# Nanobody mutations against a Pseudomonas HEAT repeat protein

An arginine stood out from the largely nonpolar helices of the binding site on the target, a HEAT repeat domain-containing protein from Pseudomonas. The binder was a 123-residue nanobody.

Target sequence: MDANNPALDALIKVLKDKNEDPEVRVGAAVGLGHAGGPKALEALQAVLIHFSSSPAEIRAATAIAIGQLIGRETGDVTAAPRTQE

Starting nanobody: QVQLQESGGGLVQAGSSLRLACAATGSDFSTNIMGWYRQAPGKQRGMVAIILPNGVALYADSVKGRFTISRDNAKNTVYLQMNSLKPEDTATYYCHALVKLSDYNPYDFSDYWGQGTQVTVSS

Co-folded model of the target and the binder:
Amino acid sequence: MDANNPALDALIKVLKDKNEDPEVRVGAAVGLGHAGGPKALEALQAVLIHFSSSPAEIRAATAIAIGQLIGRETGDVTAAPRTQE
Amino acid sequence: QVQLQESGGGLVQAGSSLRLACAATGSDFSTNIMGWYRQAPGKQRGMVAIILPNGVALYADSVKGRFTISRDNAKNTVYLQMNSLKPEDTATYYCHALVKLSDYNPYDFSDYWGQGTQVTVSS
């Protein structure tokens, strides 16, 4: 039910398919964020490495998915030093 | 009208620090996904750091541990603290915002970019 290889691979394929409907690609990013794990994280990060590779909707969904995944898997919500001190 | 204005770039020696700032107007800053991207000559514009509305930050592997992104929602400003600078960090640094366009579609965002600020790190 969680991140198994066939379902994870299917979501990654959809996310990377630039000919796929943007809303379907958003759903893939959301699914990868829920599935978690290093393979999902690597695929999501690849979307953000180069700005021109994906539309804004896909990049926003990907950033949100990564943020949720990182917060859940590390438990470290203070990953970046900030201005609060 | 969304506007992003960067400051803090310059020429520094390797090992130095710089702090970039980007002031945003014309949007509800508290809901923006803010970020810093950089582009060196001959390369594609690449992600450096992104900060979500809730303060969770994401970094490119090449800058982890050296760079820190932060946001001050009261000042509508995002910062990039760059420590231990290397010549390979030489690039134009762009402030970036993903601004929410619609309450109806939670992923309906649009891009806005600053003009860019040059960071040059000499060896």

All structures and outcomes here were computed, and none was confirmed by experiment. Numbering runs sequentially along each chain rather than following an antibody scheme. Mutations were always in the binder, and each candidate was built on the running best and compared with it.

## Y104D

For the Y104D candidate, the predicted strength of binding persisted. Neither tyrosine nor aspartate at this CDR3 position made steady contact with the target, which probably explained why a new charge mattered so little. The mutation was not kept.

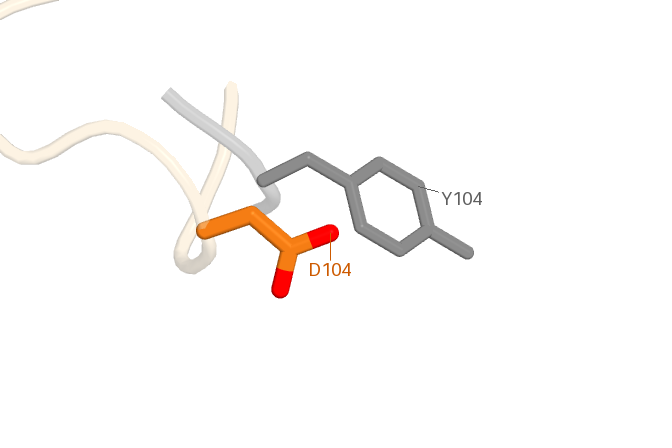
Y104D has no target residue near enough to draw; close-ups show old side chains in gray, new ones in orange and target residues in blue. Throughout, dashed lines are the polar contacts of just the one model drawn; only those that persist from model to model count as bonds in the text.

## A57I

A57I was evaluated for its effect on binding, and the prediction was neutral. Ala57 in CDR2 had no stable partner on the target, and the larger isoleucine found none either. The starting design remained the running best.

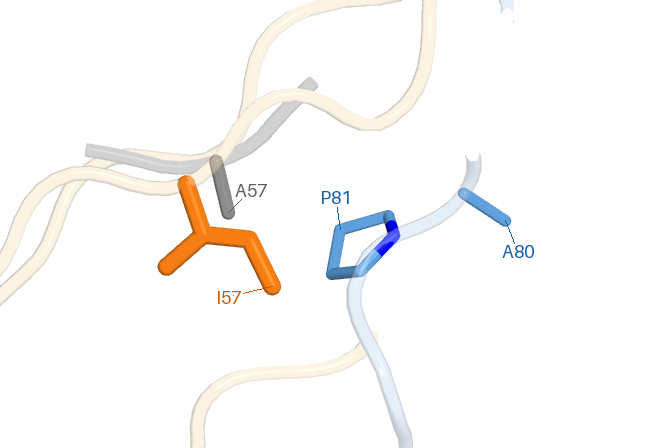
A57I is shown with target Ala80 and Pro81.

## D108H

The D108H candidate was expected to bind about as well as the running best. This CDR3 position held no lasting target contact with either side chain, so its negative charge appeared dispensable. Asp108 stayed.

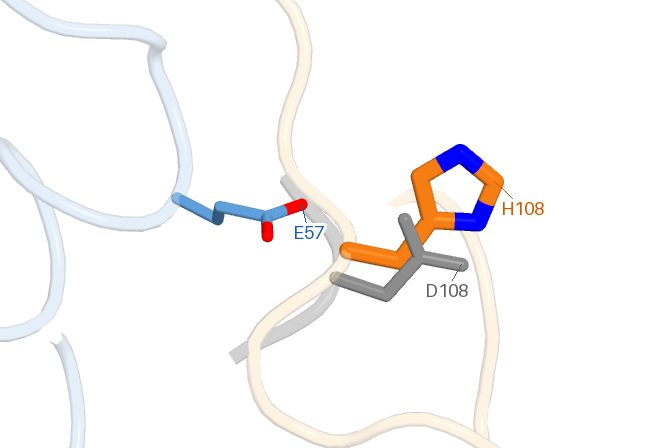
D108H is shown with target Glu57.

## Y59W and F109P

With Y59W and F109P, predicted binding weakened sharply, and the candidate could not be placed reliably on the target. Tyr59 in CDR2 had made no steady contact, whereas Phe109 in CDR3 had rested on target Ala60. Proline may have removed that packing and distorted the loop, but the tryptophan could also have contributed. Both were dropped.

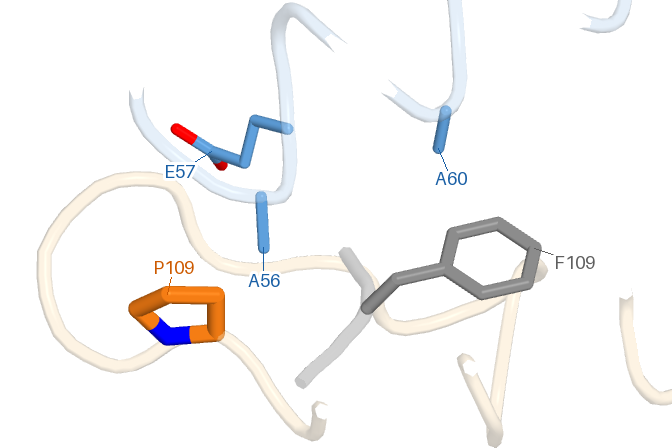
F109P is overlaid on the earlier pose, with target Ala56, Glu57 and Ala60.

## L58K

The computed verdict on L58K was unfavorable. Leu58 in CDR2 had packed against target Ile66. Lysine kept that contact, reached target Ile70, and both touched and hydrogen-bonded to target Gln45, while binder Ile33 lost target Ala60. A charge beside nonpolar residues may have cost more than the hydrogen bond returned. Leucine was retained.

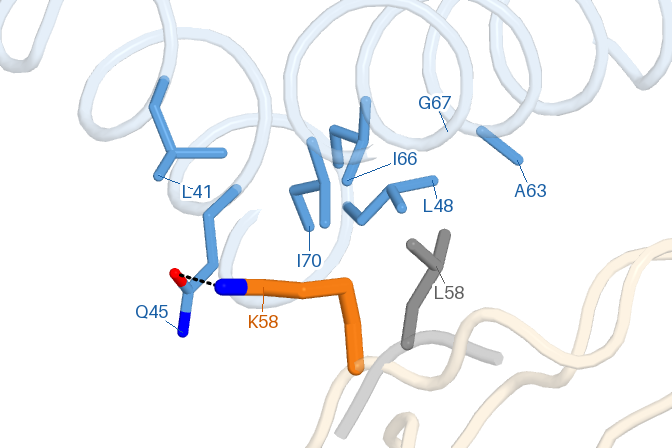
L58K is shown with target residues including Gln45, Ile66 and Ile70.

## V56I and F109Y

The candidate with V56I and F109Y was predicted to bind more tightly than the running best. In CDR2, Val56 had only grazed target Gly67, and the longer isoleucine packed against it. Glycine leaves a helix surface open, which plausibly suited the extra carbon. Tyr109 lay on target Ala60 as phenylalanine had. Neither mutation was tested alone, and both entered the new running best.

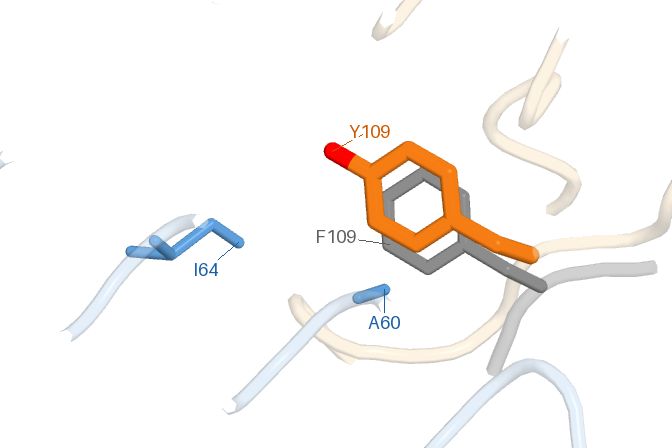
F109Y is shown with target Ala60 and Ile64.

## L52A

For L52A, the modelled strength of binding grew. Leu52 in CDR2 had packed on target Ala63, while alanine just brushed Ala63 and Gly67. Binder Asn54 now lay against target Gly67 and hydrogen-bonded to its backbone, and binder Ile56 reached target Gly71, although binder Leu58 left target Ile66. The smaller side chain probably let the loop settle closer to the helix. This candidate became the running best, carrying V56I and F109Y with it.

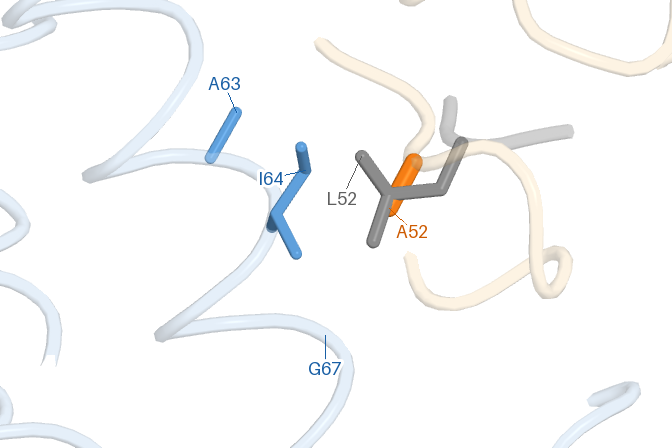
L52A is shown with target Ala63, Ile64 and Gly67.

## D111R

D111R was assessed for its effect on binding, and the prediction was strongly unfavorable. Asp111 in CDR3 had formed a salt bridge with target Arg59, and with arginine there no trustworthy pose emerged. The swap removed the acidic partner and may also have set two positive charges against each other. It was discarded.

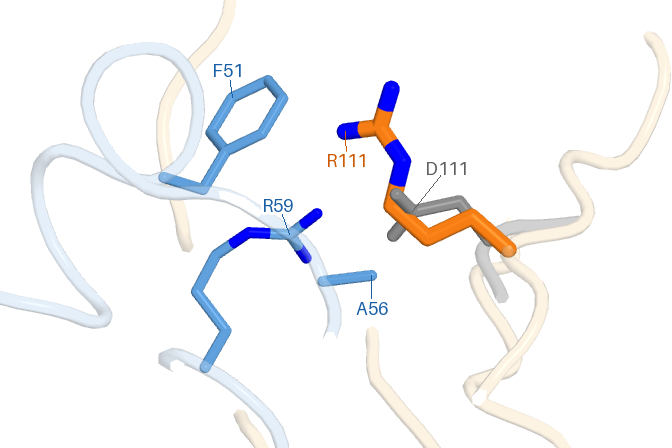
D111R is overlaid on the earlier pose, with target Phe51, Ala56 and Arg59.

## L58V

The L58V candidate was expected to match the running best in binding. Leu58 by then lay against target Gln45 and Leu48, and valine packed on target Ile66 instead. One nonpolar contact seemed able to stand in for another. The running best was unchanged.

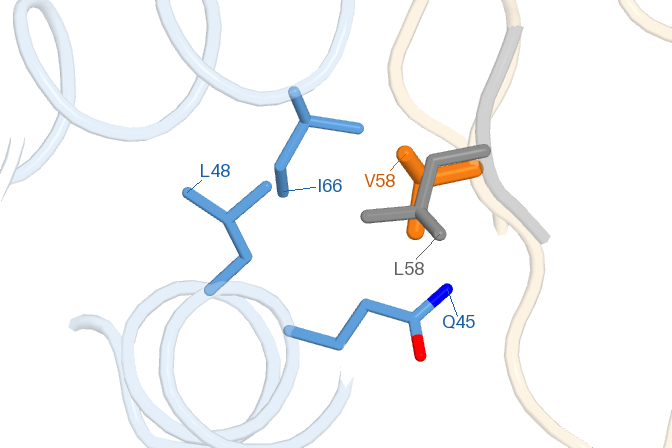
L58V is shown with target Gln45, Leu48 and Ile66.

## A52V and Y107E

With A52V and Y107E, predicted binding fell steeply. Tyr107 in CDR3 had covered target Val26, Val30, Ala61 and Ile64, but glutamate hardly touched the target, skimming only the like-charged Glu57. Val52 pressed on target Ala63, the pose shifted, and binder Asn54 lost its packing on target Gly67. Uncovering the hydrophobic patch and crowding CDR2 could both have hurt. Neither mutation was kept.

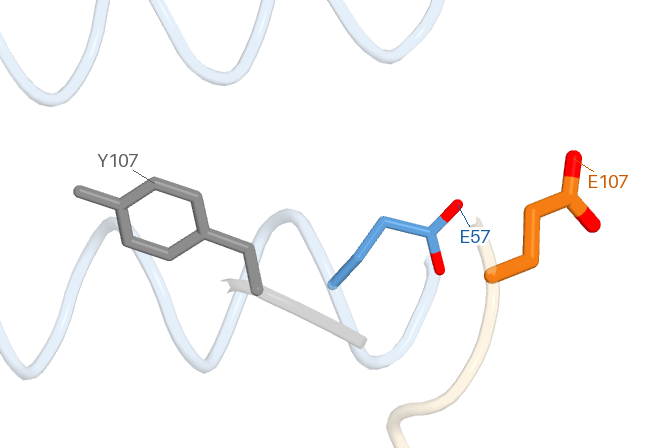
Y107E is shown with target Glu57, with the old binder overlaid on the new pose.

## L98M and D111G

The computed call on L98M with D111G was strongly unfavorable. Leu98 in CDR3 had packed on target Ala56, Arg59 and Ala60, whereas methionine met target Ile64 in a shifted pose. Gly111 had no steady contact, and binder Ile33 left target Ala60 and Ala63. The missing salt bridge was a likely cause, though methionine's share was unresolved. The pair was dropped.

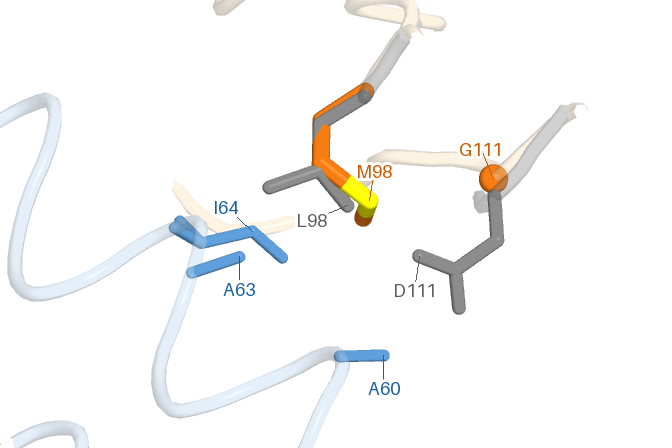
L98M and D111G are shown with target Ala60, Ala63 and Ile64, with the old binder overlaid on the new pose.

## Y107F and D111T

The candidate with Y107F and D111T was predicted to bind far less tightly than the running best, and its placement was uncertain. Phenylalanine retained the ring that had covered the target's hydrophobic patch, while threonine offered no charge to target Arg59. That made D111T the likelier cause, without clearing Y107F. Both were set aside.

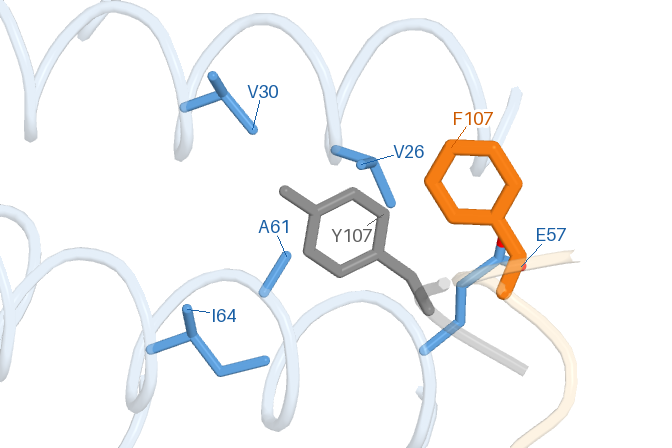
Y107F is overlaid on the earlier pose, with target Val26, Val30, Glu57, Ala61 and Ile64.

## L58V and D111P

For L58V with D111P, the modelled strength of binding shrank greatly. Proline lost the salt bridge, the pose moved, and position 58 traded target Gln45 and Leu48 for Leu41 and Ile70. Binder Ile33 left target Ala60, Ala63 and Ile64. Since L58V alone had been neutral, the loss pointed to D111P. The running best stood.

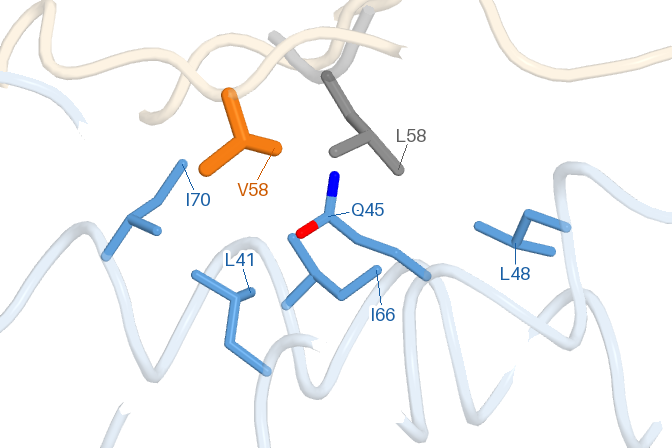
L58V is shown with target Leu41, Gln45, Leu48, Ile66 and Ile70.

## D111S

D111S was evaluated alone, and its predicted effect on binding was strongly unfavorable, with no dependable pose. Serine is small and polar but cannot form a salt bridge with target Arg59. Losing the carboxylate thus appeared sufficient, even without an opposing charge. Asp111 stayed.

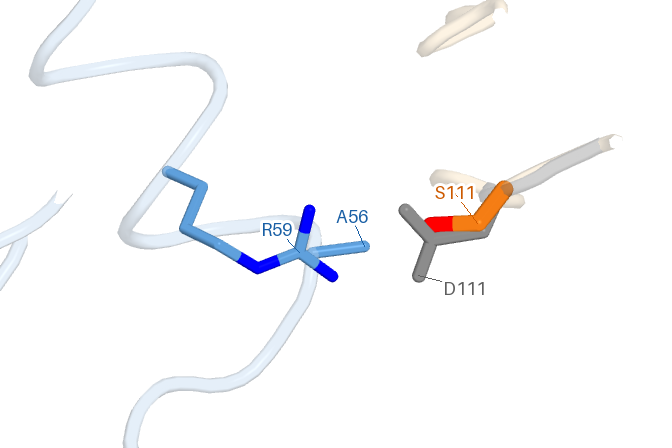
D111S is overlaid on the earlier pose, with target Ala56 and Arg59.

## I56A and L58Y

The candidate with I56A and L58Y was expected to bind much more weakly than the running best. Ile56 had spanned target Gly67, Ile70, Gly71 and Val77, and alanine kept only Gly67. Tyr58 hydrogen-bonded to target Gln45 and packed on Gln45, Ile66 and Ile70, while binder Asn54 lost its packing on target Gly67. The new contacts apparently did not offset the losses, or the bulky ring itself disturbed the loop. Neither mutation was adopted.

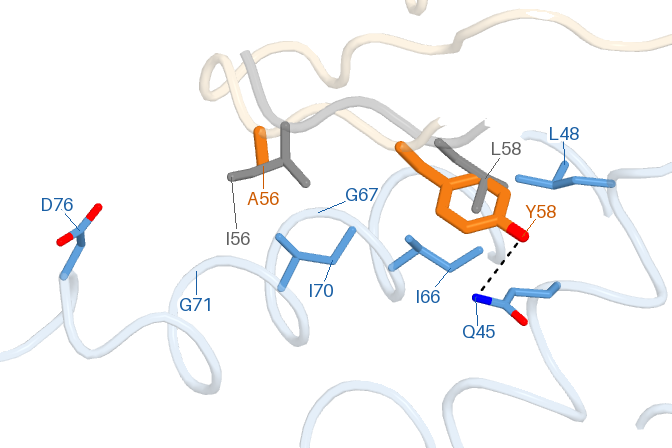
I56A and L58Y are shown with target residues including Gln45, Ile66, Gly67, Ile70 and Gly71.

## N54S and L58A

With N54S and L58A, predicted binding dropped sharply. Serine lost the packing and backbone hydrogen bond that Asn54 had made at target Gly67. Ala58 gave up leucine's packing and only skimmed target Gln45, Ile66 and Ile70. The pose shifted, and binder Leu98 left target Arg59. Shortening both side chains probably loosened CDR2's hold, and the pair was discarded.

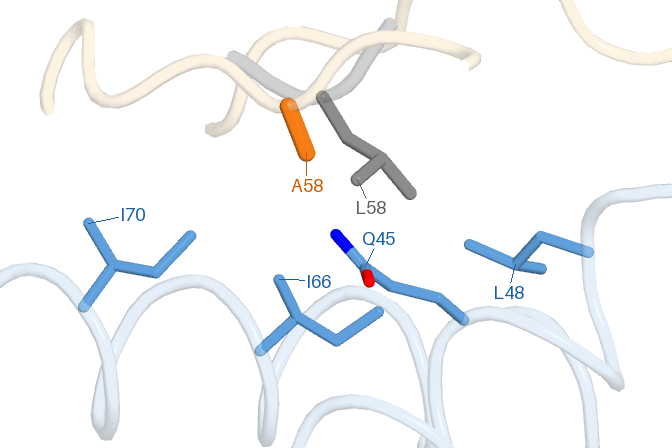
L58A is shown with target Gln45, Leu48, Ile66 and Ile70.

## I33L and I50R

The computed verdict on I33L with I50R was strongly unfavorable. In CDR1, Leu33 kept target Ala60 and Ile64 but lost Ala63. In CDR2, Arg50 packed on target Leu48 as isoleucine had, bringing a charge to a hydrophobic contact. The pose shifted, and binder Arg45 and Asn54 lost their packing on target Phe51 and Gly67, respectively. Either mutation could have been responsible, and neither was kept.

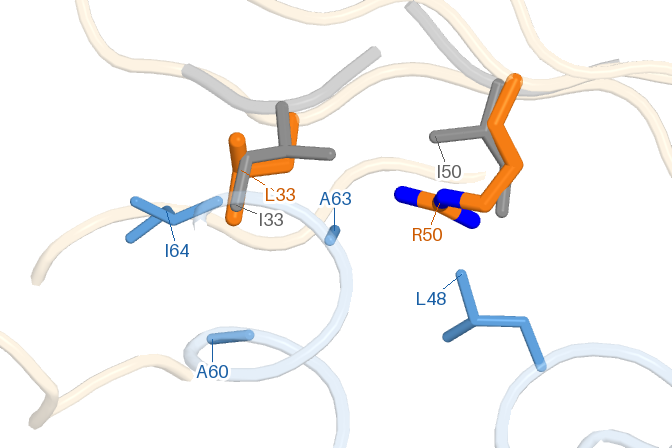
I33L and I50R are shown with target Leu48, Ala60, Ala63 and Ile64.

## The final design

The best design overall carried L52A, V56I and F109Y. It was predicted to bind far better than the start, with moderate confidence in the modelled interface.

Final nanobody: QVQLQESGGGLVQAGSSLRLACAATGSDFSTNIMGWYRQAPGKQRGMVAIIAPNGIALYADSVKGRFTISRDNAKNTVYLQMNSLKPEDTATYYCHALVKLSDYNPYDYSDYWGQGTQVTVSS

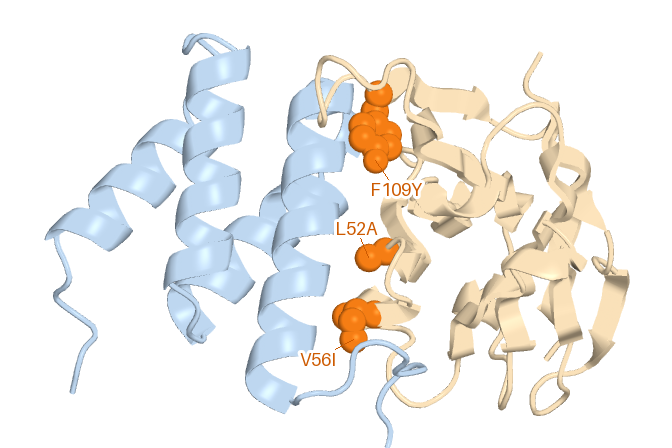
The final complex has the target in pale blue, the binder in pale orange and side chains that differ from the start as orange spheres.

## What the target wants from a binder

The predictions most clearly favored aspartate at binder position 111, paired with target Arg59. Every candidate that replaced it fared far worse.

Around that bridge they favored hydrophobic cover, although the evidence came from contacts and paired mutations. Binder Tyr107 lay over target Val26, Val30, Ala61 and Ile64, while binder Ile33, Leu98 and Tyr109 gathered around target Ala60. Binder Ile50 met target Leu48, and framework residues Tyr37, Arg45 and Trp113 packed on target Phe51.

In CDR2, the favored arrangement was a small residue at 52, asparagine at 54 to reach the target's Gly67 backbone, isoleucine at 56, and leucine or valine at 58. The mutations tried at binder positions 57, 104 and 108 made little difference. The predictions argued against losing the acid at 111, adding bulk at 52, trimming the other CDR2 contacts, and placing charges against the target's nonpolar patches.